User: What surface does the binder cover on this target, the putative catalytic core domain of a MazG NTP pyrophosphohydrolase?
Target: MQILKDLPPGTIWPHLLEAIEVNVLSDLRSYAQSKQNDVERGADTPDLAALLVDKYCEGLAVALRIAGIDSSVRQEGDRLCRVIDAKFDEHRQARWAARPCSLNY
Starting minibinder: MSDFLAGFLAFVSILLDSFADEYDEEIKNKVKELKNFAEEVFENDDDEEAAKKILKAVLRILEKFIEEKEKQ

Predicted starting complex, target first:
């Protein structure tokens, strides 16, 4: 397999590789925000949202690995999954605390 | 699995967009045909190995076109 970094040199390669990583990270963050929004609207569960972000990130990471591009995409995906878990753990605790006391008649 | 495919195809799209202004129209059509073929194969096959083979083919085609352009 040819690694993308082994392609003939030119003045565009450093800018191209930088742009690819920037765009990949931006795309991953947008995807993660979309999944968080789905949970907030009640369309998905928090566990599903984190799973979908993890799978989407793995797709990006595999493609980058095959292309021979070093990136922080796996690290960023793991961070975003932790953000989702923490956000909705706080959300569950807030709903529990706000739940009205049972009225026994 | 479908979100793995979505992430994989997002990278293919980012890669193609990065090269869009550097291709002849004929080269763009060939790369687009391979991307469409990859989408069809992945919809019918849920095999990560098939996805790897398709991306490698896309990258080899792009590599050849870049080399030809730089020689001109």
């Amino acid at each position: 397999m040819q690694i993308l970094k082994d392609l003939p040199p030119g003045t565009i390669w450093p800018h191209l590789l930088e742009a690819i990583e920037v765009n990949v990270l931006s795309d991953l963050r947008s995807y993660a925000q979309s999944k968080q929004n789905d949970v907030e609207r009640g369309a998905d569960t928090p566990d599903l949202a984190a799973l979908l972000v993890d799978k989407y990130c793995e797709g990006l990471a595999v493609a980058l690995r095959i292309a021979g591009i070093d990136s922080s995409v796996r690290q960023e995906g793991d961070r975003l999954c932790r953000v989702i878990d923490a956000k909705f753990d706080e959300h569950r605790q807030a709903r529990w605390a706000a739940r009205p006391c049972s009225l026994n008649y | 699995m479908s979100d793995f495919l979505a992430g994989f195809l997002a990278f293919v799209s980012i890669l193609l967009d990065s090269f869009a202004d550097e291709y002849d129209e004929e080269i763009k059509n060939k790369v687009k045909e391979l991307k469409n073929f990859a989408e069809e194969v992945f919809e019918n096959d849920d095999d990560e190995e098939a996805a790897k083979k398709i991306l490698k083919a896309v990258l080899r085609i792009l590599e050849k076109f870049i080399e030809e352009k730089e020689k001109q």

Reply: It covers a largely nonpolar, helical face spanning the target's Ile12 to Tyr31 and Leu52 to Ala67, plus nearby loops, using its own first and third helices. All structures here are computer models, and the effects on binding are predictions scored from them, not measurements.

User: Binder Leu55, in the third helix, rests against target Ala63 and Ile66. What does Leu55Glu do?

Reply: It is predicted to be damaging. No reliable bound arrangement emerges, perhaps because a charge is poorly suited to this nonpolar patch.

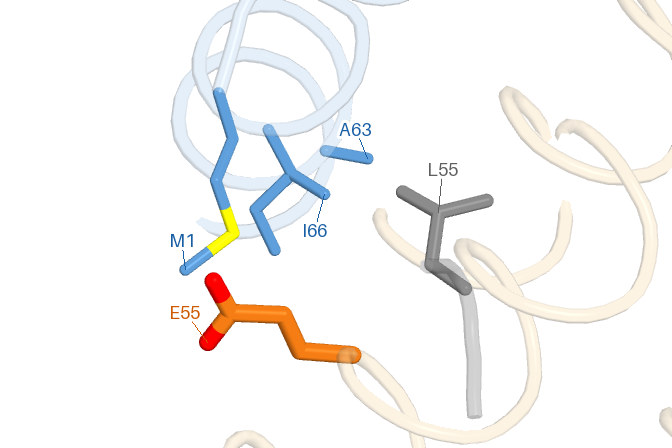
Leu55Glu beside target Ala63 and Ile66, with the old side chain gray, the new one orange and target residues blue. Throughout, dashed lines are the polar contacts of just the one model drawn; the discussion ignores those that don't recur across predictions.

User: What about Met1Ser? The binder's Met1 lies in a loop, without lasting target contact.

Reply: Predicted binding is much stronger, and this variant becomes the parent sequence. Ser1 has no lasting contact either. Binder Glu22 and Glu63 now reach target Ile12 and Ile3, respectively, but how the edit helps is unclear.

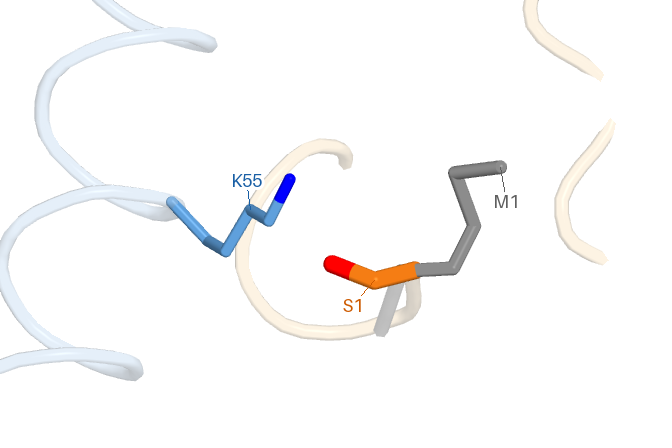
Met1Ser with target Lys55.

User: And Ala10Ser, where the first helix grazes target Asp27, Tyr56 and Leu60?

Reply: It is predicted to be tolerated, with essentially no change, and is not kept. The serine hydrogen-bonds to Asp27 and Tyr56, which may only repay the cost of stripping water from these groups.

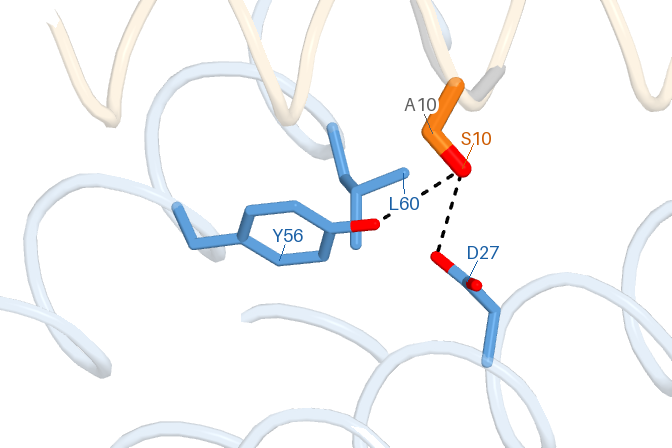
Ala10Ser with target Asp27, Tyr56 and Leu60.

User: Phe4Leu/Ser18Leu alters both ends of that helix. Phe4 lies across target Glu58, Gly59 and Val62, while Ser18 touches Ile20.

Reply: The pair comes out behind in the prediction. Leu18 adds target Ala19, but Leu4 misses Val62, and binder Asp3 loses its hydrogen bond to target Tyr31. A salt bridge from binder Lys56 to target Asp6 apparently cannot compensate.

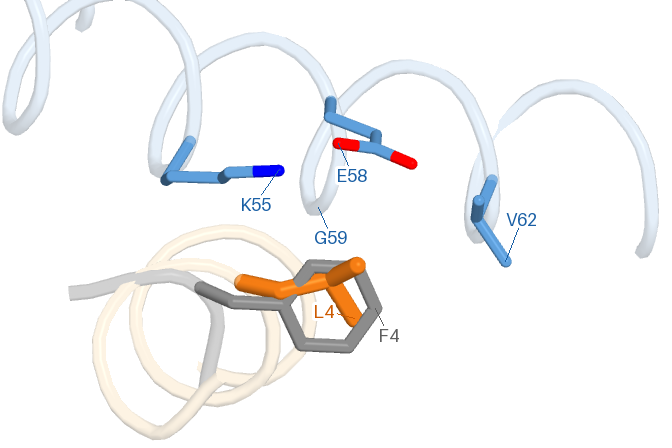
Phe4Leu with target Glu58, Gly59 and Val62.

User: How does Ala6Lys/Glu70Asp fare? Binder Ala6 meets target Tyr56, and Glu70, in the third helix, meets Thr11.

Reply: It is inferior by the score. Lys6 still meets Tyr56, while Asp70 has no stable partner, and contacts with target Ile12 and Ile3 disappear. Aspartate may be too short, though either edit could be responsible.

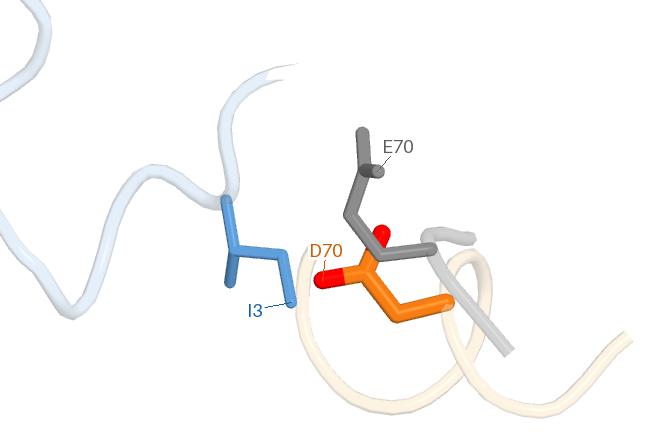
Glu70Asp with target Ile3, the old binder overlaid on the new pose.

User: What happens with Ile14Glu/Glu70Lys? Binder Ile14 sits against target Ile20, Asn23, Val24 and Asp27, and Glu70 against Thr11.

Reply: This variant is far less likely to bind, by the model, which finds no dependable placement. Glu14 would put negative charge near Asp27 and nonpolar side chains, a plausible cause, but the charge reversal at 70 may contribute.

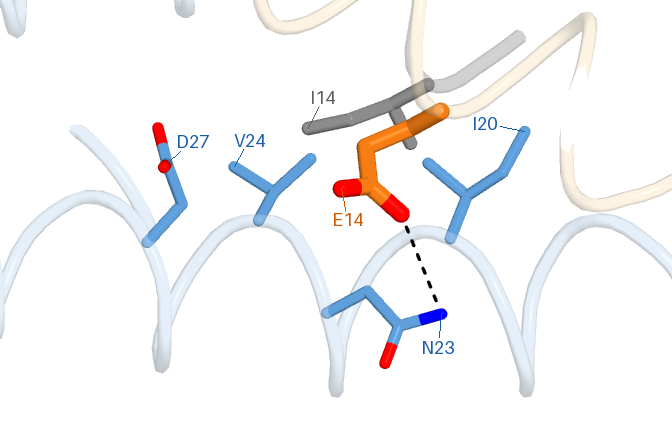
Ile14Glu with target Ile20, Asn23, Val24 and Asp27.

User: And Phe4Leu alone, replacing the ring over target Glu58, Gly59 and Val62?

Reply: Predicted binding is much weaker, and the pose is uncertain. Glycine's lack of a side chain probably leaves a shallow surface that a flat ring covers better than leucine. The paired variant fell less, so Ser18Leu may have softened the loss.

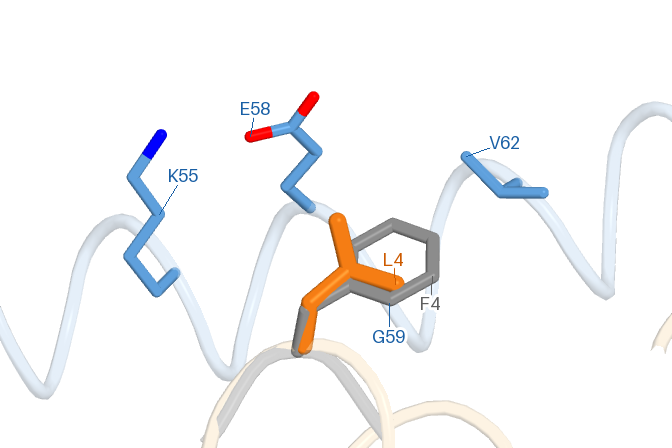
Phe4Leu with target Lys55, Glu58, Gly59 and Val62.

User: Consider Phe19Leu/Leu59Glu. Binder Phe19 contacts target Trp13 and Leu16; Leu59 contacts target Met1, Ile3, Ile66 and Ala67.

Reply: Together they are predicted to be damaging. Leu19 loses Leu16, Glu59 loses Ile66 and Ala67, and binder Phe8 lets go of target Val62 and Ile66. Both edits plausibly thin the hydrophobic packing.

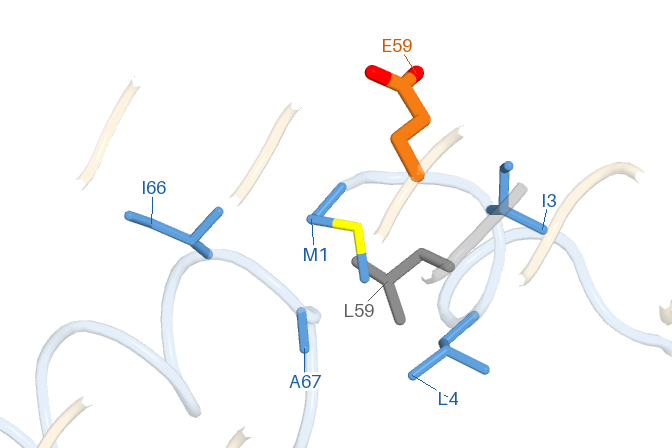
Leu59Glu with target Met1, Ile3, Ile66 and Ala67.

User: What of Ala6Ser/Ser18Gln, at the binder positions touching target Tyr56 and Ile20?

Reply: The variant is less likely to bind, by the model. Both new residues keep those partners, but contacts elsewhere vanish, including binder Phe19 with target Trp13. The local contacts offer no clear reason.

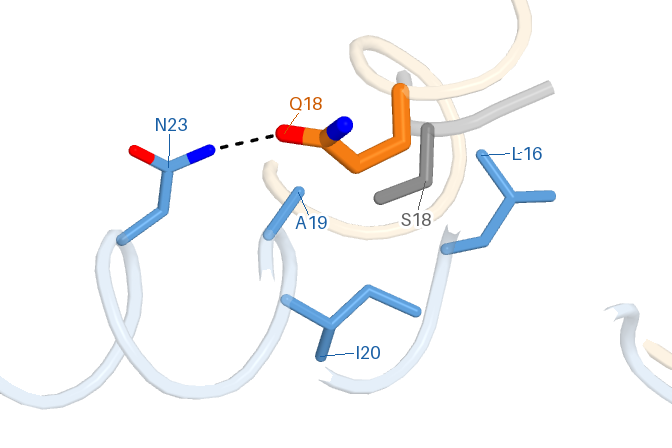
Ser18Gln with target Leu16, Ala19, Ile20 and Asn23.

User: Phe11Val/Asp21Glu changes the first helix too. Phe11 contacts target Val24, Ala63, Leu64, Ala67 and Ile69, whereas Asp21 has no regular partner.

Reply: It comes out ahead in the prediction and becomes the parent sequence. Val11 nestles against Leu60, Ala63 and Leu64, and Glu21 brushes target Gln2. Binder Leu15 gains target Ile20, and Phe19 trades Trp13 for Ile12. The smaller valine may let the helix settle differently, although neither edit appears alone.

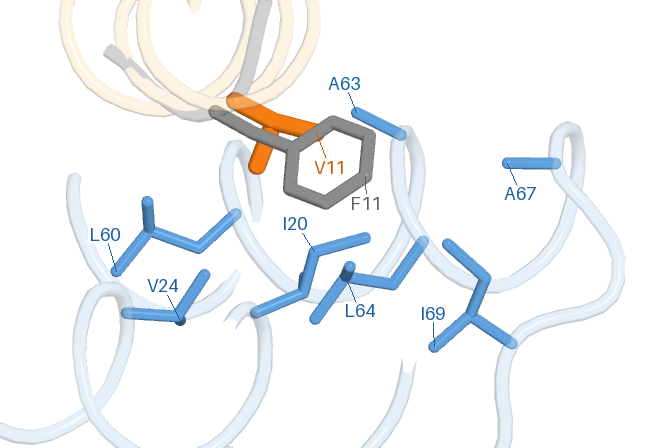
Phe11Val with target Val24, Leu60, Ala63, Leu64, Ala67 and Ile69.

User: From that parent, what does Phe4Tyr/Ser18Tyr do? Phe4 covers target Glu58, Gly59 and Val62; Ser18 now only skims target Met1, Leu16 and Ile20.

Reply: It is far inferior by the score. Tyr4 retains the ring's partners, and Tyr18 contacts Leu16 and Ala19 and hydrogen-bonds to Asn23. However, the binder shifts, and its Lys52 and Leu55 lose target Ile66 and Ala63, respectively. The added bulk may displace existing packing.

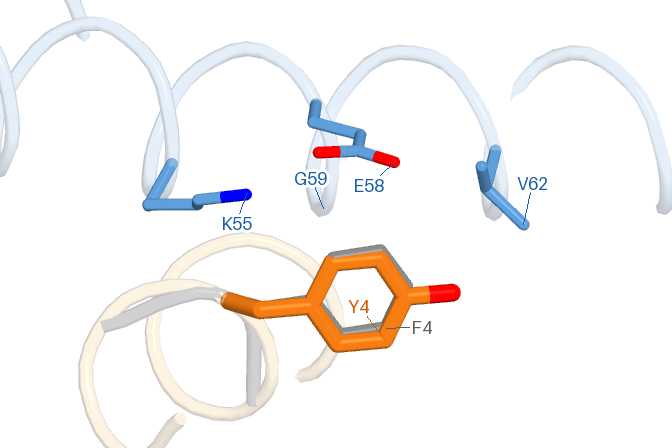
Phe4Tyr with target Glu58, Gly59 and Val62.

User: And Phe8Ile/Leu59Val? In the first helix, Phe8 spans target Gly59, Val62, Ala63 and Ile66. In the third, Leu59 touches Ala67.

Reply: Predicted binding is much weaker. Val59 keeps Ala67, but Ile8 reaches only Gly59 and Ala63, and the binder moves, separating its own Ile66 from target Trp13. Isoleucine probably covers too little of this patch, though valine may share the blame.

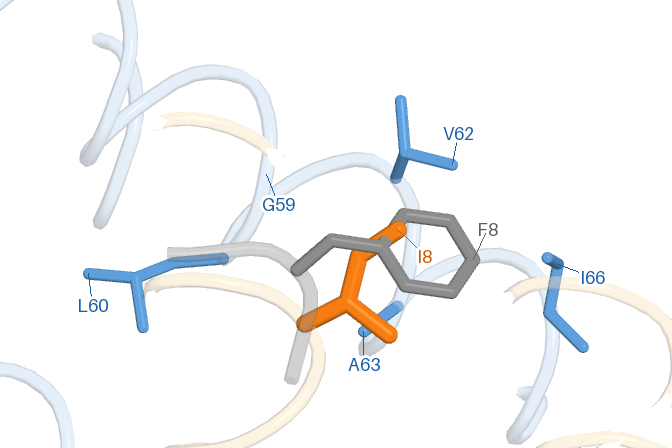
Phe8Ile with target Gly59, Val62, Ala63 and Ile66.

User: How about Ala6Phe/Ser18Trp, with binder Ala6 against target Tyr56 and Ser18 lightly touching target Met1, Leu16 and Ile20?

Reply: This pair comes out far behind in the prediction. Phe6 keeps Tyr56, and Trp18 lies against Leu16 and Ala19. Those contacts do not account for the drop.

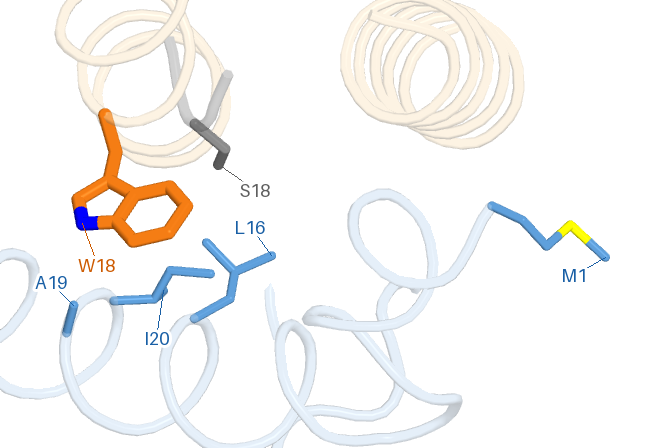
Ser18Trp with target Met1, Leu16, Ala19 and Ile20.

User: What follows from Ile14Trp/Glu63Met? Binder Ile14 now contacts target Asn23 and Val24, and Glu63 just grazes Trp13.

Reply: The edits are predicted to be severely damaging. Trp14 leaves Val24 and extends toward target Met1, Leu16, Ala19 and Ile20, while Met63 meets Trp13 and Ala67. Binder Lys56 and Leu59 take over target Ile66 from Lys52 and Leu55, suggesting that the new side chains disturb the third helix's fit.

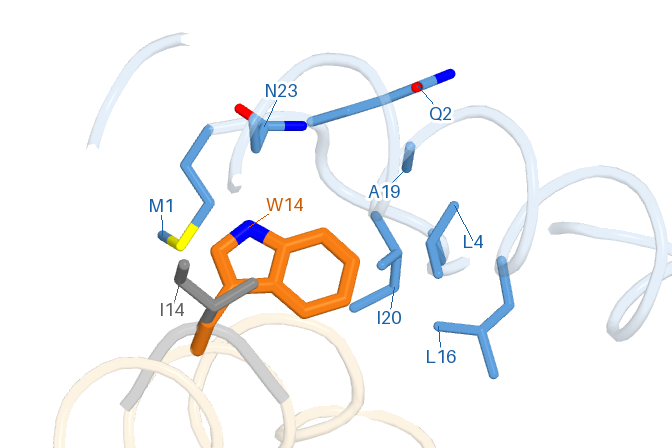
Ile14Trp with target Met1, Leu16, Ala19, Ile20 and Asn23.

User: What does Phe4Leu do in this parent, where the ring still covers target Glu58, Gly59 and Val62?

Reply: Here too, predicted binding is much weaker. Leu4 misses Val62, and binder Lys52 loses target Ile66, supporting the inference that this site needs the ring's reach.

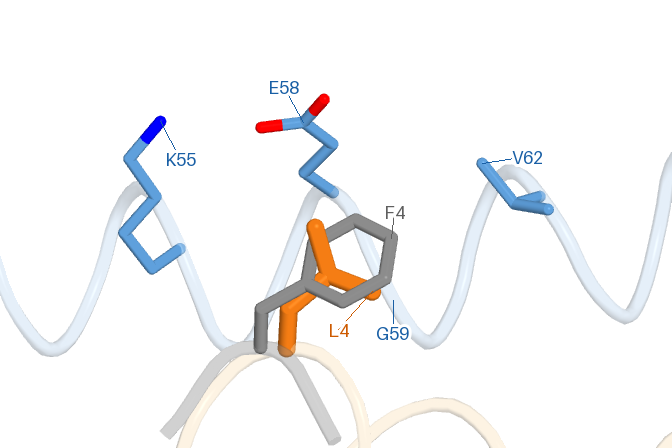
Phe4Leu in the updated parent sequence, with target Glu58, Gly59 and Val62.

User: And Glu21Thr/Glu70Val? Binder Glu21 brushes target Gln2, and Glu70 leans on Ile12.

Reply: The variant is far inferior by the score. Neither replacement holds a target contact, and binder Phe19 also loses Ile12. Short, beta-branched side chains may lack reach and support the helices less well.

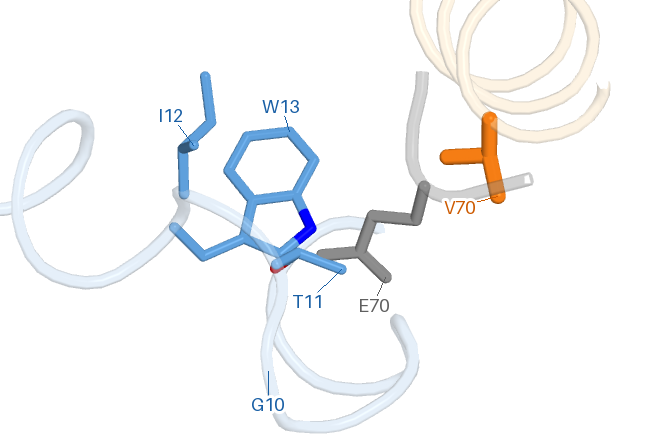
Glu70Val with target Gly10, Thr11, Ile12 and Trp13.

User: Which design is best overall?

Reply: Met1Ser/Phe11Val/Asp21Glu, which has a confidently modelled interface and much stronger predicted binding than the start.
Its sequence: SSDFLAGFLAVVSILLDSFAEEYDEEIKNKVKELKNFAEEVFENDDDEEAAKKILKAVLRILEKFIEEKEKQ

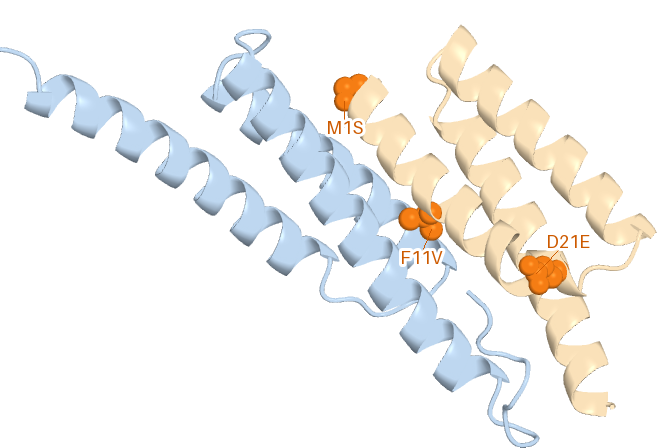
The final complex, with the target pale blue, the binder pale orange and side chains differing from the start as orange spheres.

User: So what does this target want from a binder?

Reply: The predictions favor hydrophobic side chains of well-matched size. On the binder, that means phenylalanine at 4 and 8 over the target's Gly59 and Val62, valine at 11 against Leu60, Ala63 and Leu64, and isoleucine at 14 by Val24. Binder Phe19 covers target Ile12 and Leu16, while Leu55 and Leu59 cover Ala63, Ile66 and Ala67. Around the edges, the favored design has Ser1, small residues at 6 and 18, and glutamates at 21 and 70.

The predictions disfavor leucine at 4 and charge at 55. Less certainly, since the edits came in pairs, they argue against charge at 14 or 59, smaller residues at 8 or 19, and bulky rings at 6, 14 or 18. An added hydrogen bond does not by itself ensure stronger predicted binding.